Designing a nanobody against the exodeoxyribonuclease 7 small subunit

The target was the bacterial exodeoxyribonuclease 7 small subunit: MNKKLKITDEIKKLSFEEALSELEQIVENLERGDIELEDSISIYEKGVILKAHCEDKLKTAKMKIDKIISHPDGDFSSEPLDEI

The starting nanobody, numbered sequentially along its chain, was: EVQLLESGGGLVQPGGSLRLSCAASGRTSRLRTMGWFRQAPGKGREFVATISLIGGSTYYGDSVKGRFTISRDNSKNTAYLQMNSLRAEDTAVYYCAAINISGPKSTSPSLYRYWGQGTQVTVSS

This is the structural model for those sequences.
Amino acid sequence: MNKKLKITDEIKKLSFEEALSELEQIVENLERGDIELEDSISIYEKGVILKAHCEDKLKTAKMKIDKIISHPDGDFSSEPLDEI
Amino acid sequence: EVQLLESGGGLVQPGGSLRLSCAASGRTSRLRTMGWFRQAPGKGREFVATISLIGGSTYYGDSVKGRFTISRDNSKNTAYLQMNSLRAEDTAVYYCAAINISGPKSTSPSLYRYWGQGTQVTVSS
């Protein structure tokens, strides 16, 4: 993932489950409503980066599933299995 | 819940050094950032330093940069603040703070969810 918001080495090290857990913590902090606006913007931007990281992990998992489906010739399905 | 316990405060002469410790206990596996704030009498809480528990990156307030060093020992769930070249204006109650969000660029106390009770640092001749 390489968009306007740069992914840090720290975020790249997170597993899907770790990134999702941190994203959930960001949502909880934003929902409390006691965070100053600039801090809210900062952690929201972090959440966008974490979401993109989770999506990349899911895309990789989908590619692995597509390879498995394509391996047994004759009854291969090419339908994508991506859900978030 | 996470509980934070500070130690290492005390009385020191100008130019001296102290090392503060903050031990985290409870549900610490989700902690991502630890740091220090301080509050002098009659003033609000001032940002001192933070450290990422994931990548070890650090950030310092302008008034302490070059004199204070934050570090961590993840195996002990402990953050340290080495304070060198202390001045009278460093006199304050020092609070440990923590949050479950990585990448600690915020200097605002309101972002931090877990707080210790504070340890007094007094710099006086």

All structures and binding changes described here were predicted by computation, not measured.

(1) The first candidate combined N100V and L111F in CDR3 and was a poorer predicted binder than the starting design. Both replacements added hydrophobic character, but neither design had a reliable pose, so no contact could explain the decline. The starting design remained the running best.

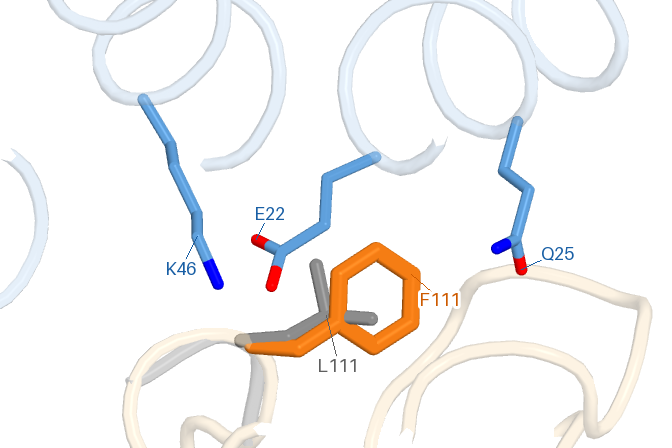
L111F near target E22, Q25 and K46, with the old binder laid onto the new pose; in close-ups, old side chains are gray, new ones orange and target residues blue. Each close-up shows one of several predicted models, with close polar atoms joined by dashes; the text counts only contacts that most of the models share.

(2) With R32D in CDR1 and R113Q in CDR3, computed binding went down. Losing two positive charges and adding a negative one may have been unsuitable for this acidic target, although the pose was too uncertain to tell.

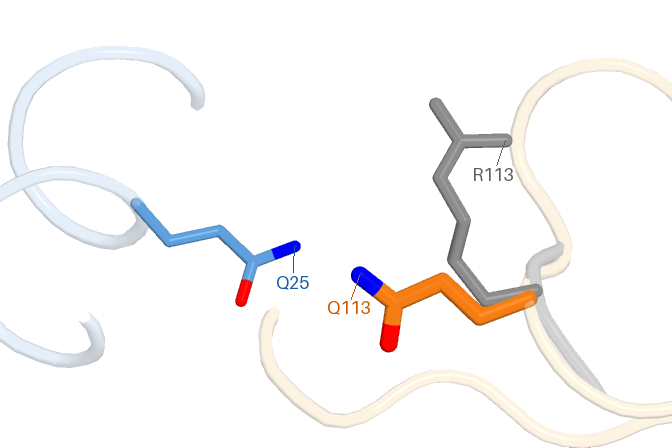
R113Q and target Q25, with the old binder laid onto the new pose.

(3) I54R in CDR2 and S108H in CDR3 were together expected to hurt. Both introduced larger polar side chains, but the model again could not place the nanobody with confidence.

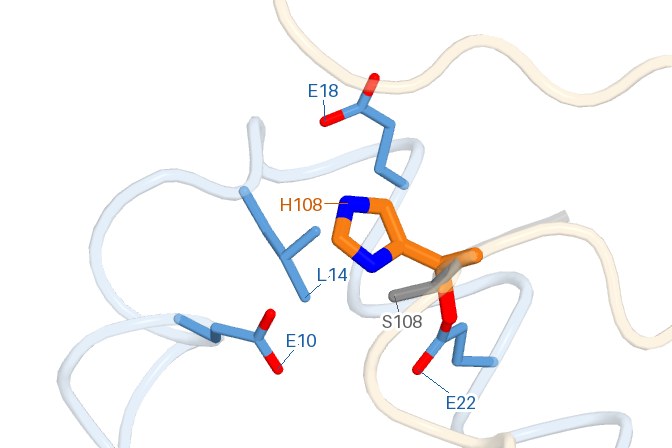
S108H and target E10, L14, E18 and E22, with the old binder laid onto the new pose.

(4) S52V in CDR2 and R113G in CDR3 left predicted affinity about the same. With the pose still unresolved, this said little about either position, and the running best was kept.

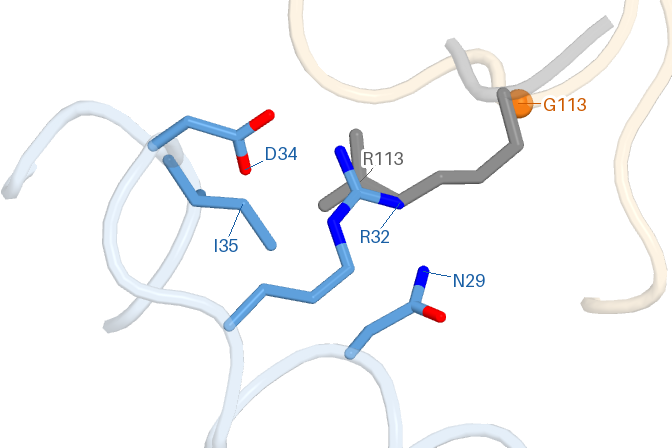
R113G with target N29, R32, D34 and I35.

(5) A candidate with R32K in CDR1 and G103R, S108R and S110Y in CDR3 was predicted to bind more weakly. It gained two positive charges yet no dependable pose, suggesting that charge complementarity alone was insufficient.

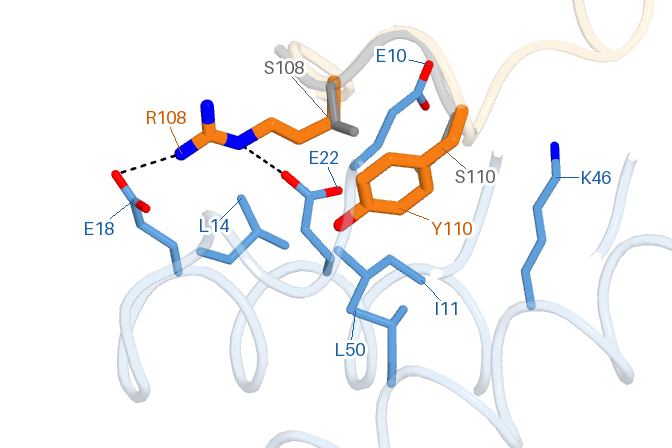
S110Y and S108R with target E10, I11, L14, E18, E22, K46 and L50, the old binder laid onto the new pose.

(6) N100G and S106L, both in CDR3, raised predicted affinity, and this candidate became the running best. A defined pose emerged, in which the backbone of G100 hydrogen-bonded to target Q25, while L106 made no consistent contact. Glycine may have let the loop adopt a shape suited to the target's helices, though the two replacements were not tested separately.

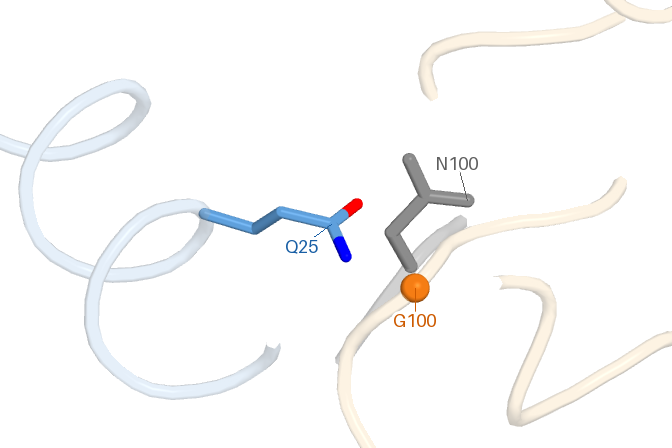
N100G beside target Q25.

(7) Computed binding fell with I54N and G55R in CDR2 plus I99L and S110L in CDR3. In the running best, I54 had rested against target E10 and L14, and S110 had hydrogen-bonded to target D39. G55 and I99 had only grazed target E10 and N29, respectively. The candidate lacked a reliable pose, so the loss could not be traced to a particular contact.

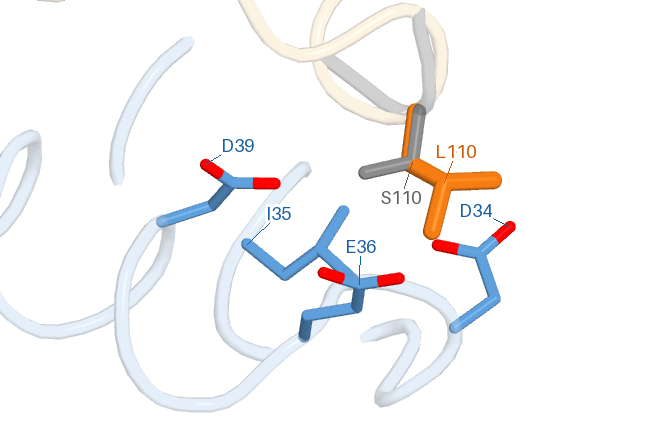
S110L and target D34, I35, E36 and D39, with the variant laid onto the earlier design's pose.

(8) I54R and G103L gave a better predicted binder, and both were carried forward. R54 kept the contact with target L14 and added a salt bridge to target E18, a natural fit for a long aliphatic stem ending in a positive charge. G103 had scarcely reached target E10 and K46, whereas L103 nestled against target S42, I43 and K46. Binder R32 also gained a hydrogen bond to the target's E18 backbone. These gains apparently outweighed the loss of hydrogen bonds from binder S52 and S57 to target E10, and of I101 packing against target K46. I54R had featured in the poorer third candidate, so its value probably depended on the surrounding sequence.

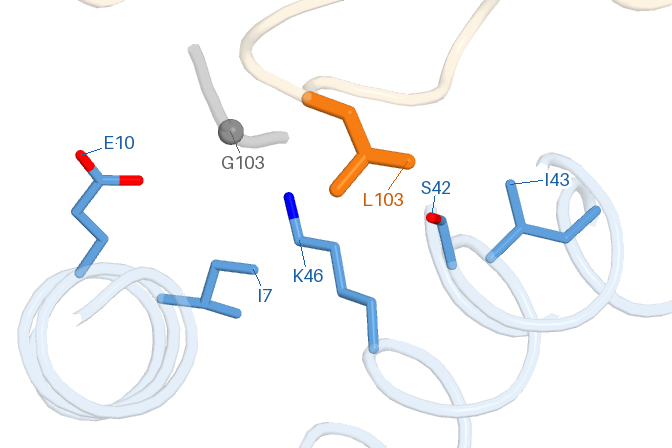
G103L with target I7, E10, S42, I43 and K46.

(9) The candidate carrying R32Y, I101V, S102G and L111I was predicted to bind far more weakly. Y32 lay against target E22 but lost the hydrogen bond to the E18 backbone. I101 had spanned target Q25, I26 and N29, while the shorter valine reached only I26. G102 preserved the backbone hydrogen bonds to target E22 and K46. I111 kept target D39, traded I35 for I43 and gained a backbone hydrogen bond to target R32. Elsewhere, binder R54 lost target L14, and G100 lost its bond to target Q25. The thinner contacts at positions 32 and 101 were plausible causes, but neither was isolated.

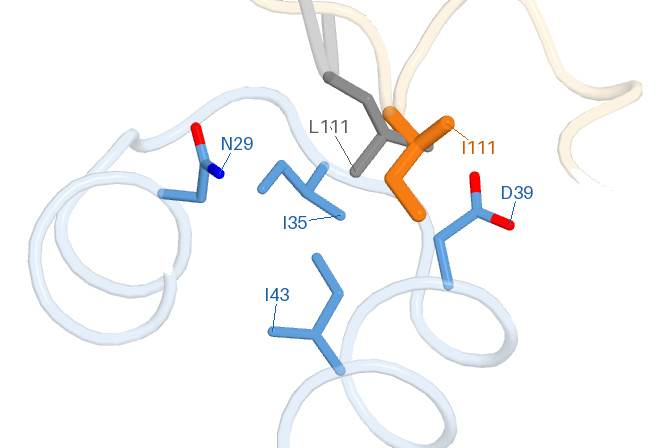
L111I with target N29, I35, D39 and I43.

(10) G55E, S108R and L111I were jointly expected to help, and they entered the running best. Serine 108 had merely brushed target D39. Arginine there packed against target E36 and E38 and formed salt bridges with E38 and D39, matching a cluster of acidic side chains. I111 retained target D39 but gave up I35, which binder S110 now contacted. E55, replacing a glycine with no lasting contact, sat near the like charge of target E10. R108 therefore seemed the likeliest source of the gain, although it had not rescued the fifth candidate.

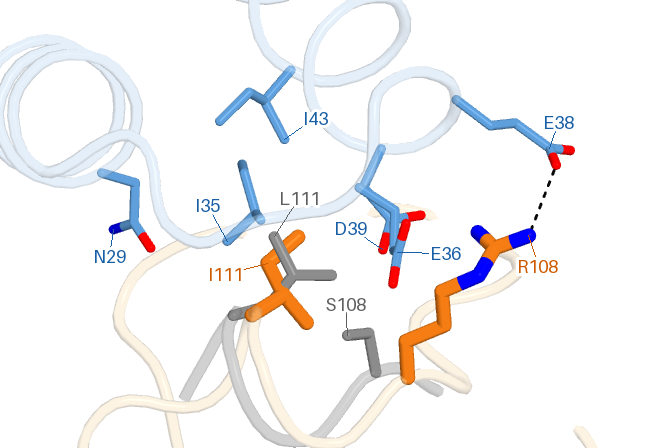
L111I and S108R with target N29, I35, E36, E38, D39 and I43.

(11) The conservative CDR3 replacements I99L and K105R made no appreciable difference to computed binding and were not adopted. Position 99 still only skimmed target N29, and position 105 still had no stable partner. Binder S110 gained a hydrogen bond to target E36, and binder R113 no longer lay close to the like charge of target R32, with no evident net benefit.

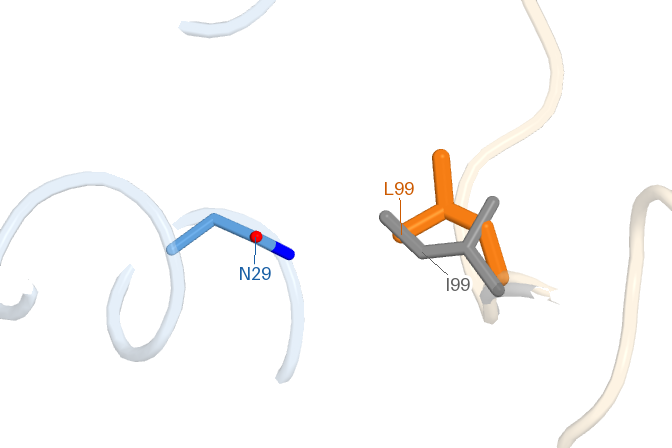
I99L beside target N29.

(12) Predicted affinity was much lower with R32K and R54M. Binder R32 had hydrogen-bonded to the target's E18 backbone and, in this running best, formed a salt bridge with E22. Lysine kept the charge but made only glancing contact with either. Methionine lost both of R54's partners, target L14 and E18. The pair of arginines probably anchored this acidic patch through their reach and broad hydrogen-bonding tips.

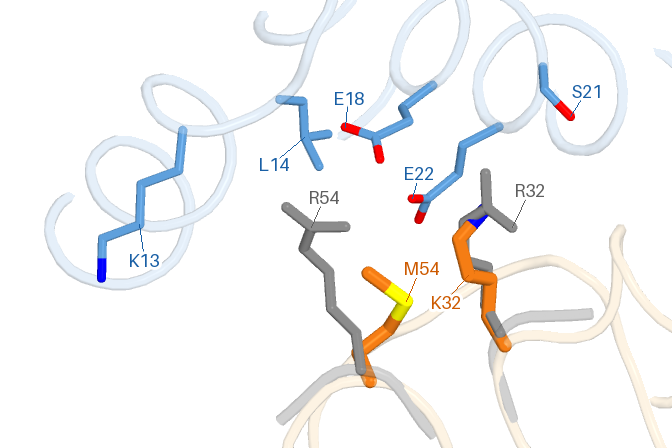
R32K and R54M with target K13, L14, E18, S21 and E22.

(13) R30Y in CDR1 and R108N produced a much poorer predicted binder. R30 had packed against target Q25 and made a backbone hydrogen bond to it, while tyrosine lay against target S21 instead. The short, neutral N108 offered a hydrogen bond to target E36 in place of the salt bridges to E38 and D39. Binder S110 lost target I35, and R113 gained packing on target E28. Losing the salt bridges was a likely cost, though position 30 may have contributed.

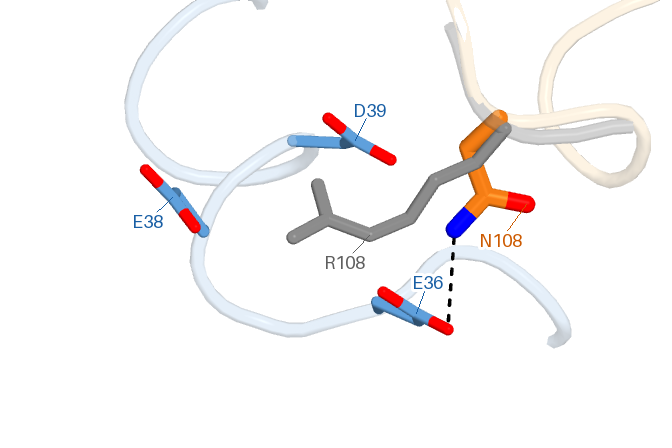
R108N with target E36, E38 and D39.

(14) R54S and R108S sent computed binding sharply down. S54 held no steady contact, and S108 only just reached target D39. Serine was evidently too short and lacked the charge to replace the salt bridges to target E18, E38 and D39.

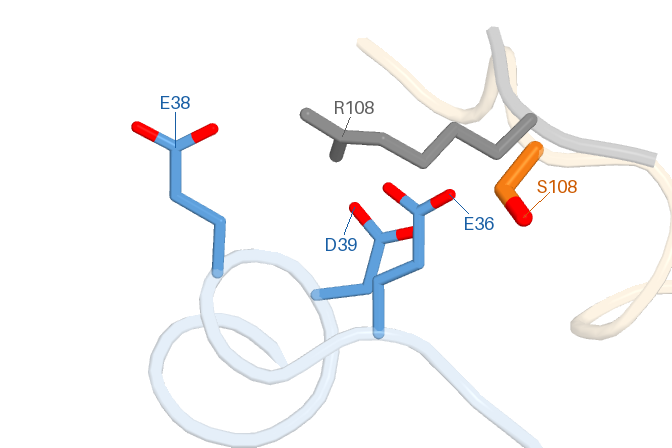
R108S with target E36, E38 and D39.

(15) Together, R32L, R54I, L103Y and R113H were expected to hurt greatly. L32 packed against target E22 and I54 against target E10, but both lost their polar interactions. Y103 kept only target S42 of leucine's partners, suggesting that the ring fitted less well. H113 preserved a hydrogen bond to target N29 and avoided the like charge of target R32, but lost packing there and a salt bridge to target D34. Binder R30, R108 and S110 also lost interactions with target Q25, E38 and I35, respectively, so the damage was widespread.

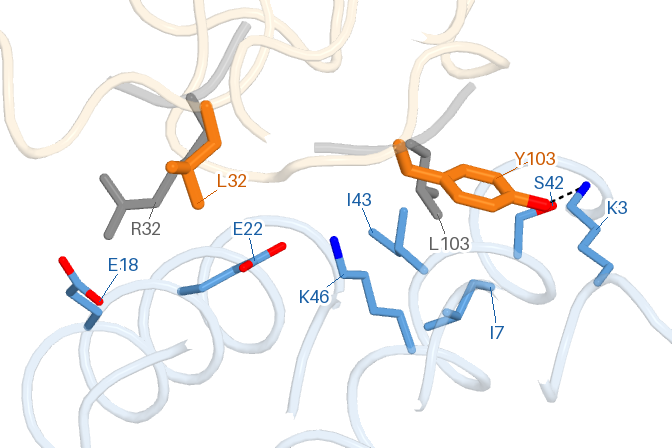
L103Y and R32L with target K3, I7, E18, E22, S42, I43 and K46.

(16) With R30L and M34R in CDR1 and I99L and S110R in CDR3, the nanobody was predicted to bind more tightly, and all four were kept. R110 maintained the packing against target I35 and added a backbone hydrogen bond to target R32. L30 gave up the hydrogen bond to target Q25 and only lightly touched S21 and Q25. Position 34 still had no steady contact, and position 99 still grazed target N29. Position 110 showed the only new interaction among the four, but these contacts did not fully explain the gain.

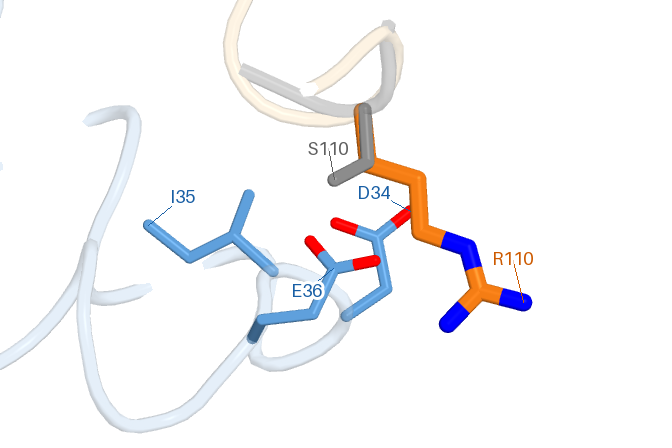
S110R with target D34, I35 and E36.

This last candidate was the best overall, with a confidently modelled interface and far higher predicted affinity than the start. It carried R30L, M34R, I54R, G55E, I99L, N100G, G103L, S106L, S108R, S110R and L111I.

Its sequence was: EVQLLESGGGLVQPGGSLRLSCAASGRTSLLRTRGWFRQAPGKGREFVATISLREGSTYYGDSVKGRFTISRDNSKNTAYLQMNSLRAEDTAVYYCAALGISLPKLTRPRIYRYWGQGTQVTVSS

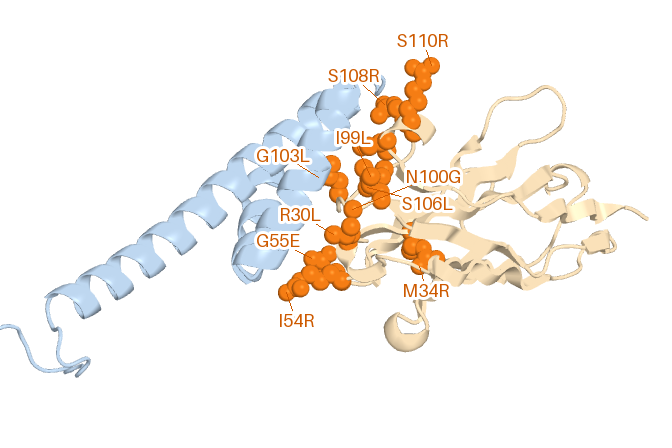
The whole final complex, with the target pale blue, the binder pale orange and side chains that differ from the start as orange spheres.

The predictions favored a binder with aliphatic side chains at the center of the interface and arginines on either side. In CDR3, I101 covered target Q25, I26, N29 and I43, L103 covered target S42, I43 and K46, and I111 and R110 lay against target I35. Position 102 bonded to target E22 and K46 through its backbone, and glycine at 100 accompanied the first defined pose. On one side, binder R32 and R54 engaged target E18. On the other, R108 paired with target E38 and D39, and R113 with target E28.

Once the pose was established, every candidate that replaced arginine at binder position 32, 54 or 108 was a much poorer predicted binder, even with lysine at 32. Valine at 101 and tyrosine at 103 also accompanied large predicted losses. Since replacements always came in groups, these preferences remained inferences. They argued against shortening or neutralizing those arginines, disturbing the central packing, or relying on added positive charge without an acidic partner in reach.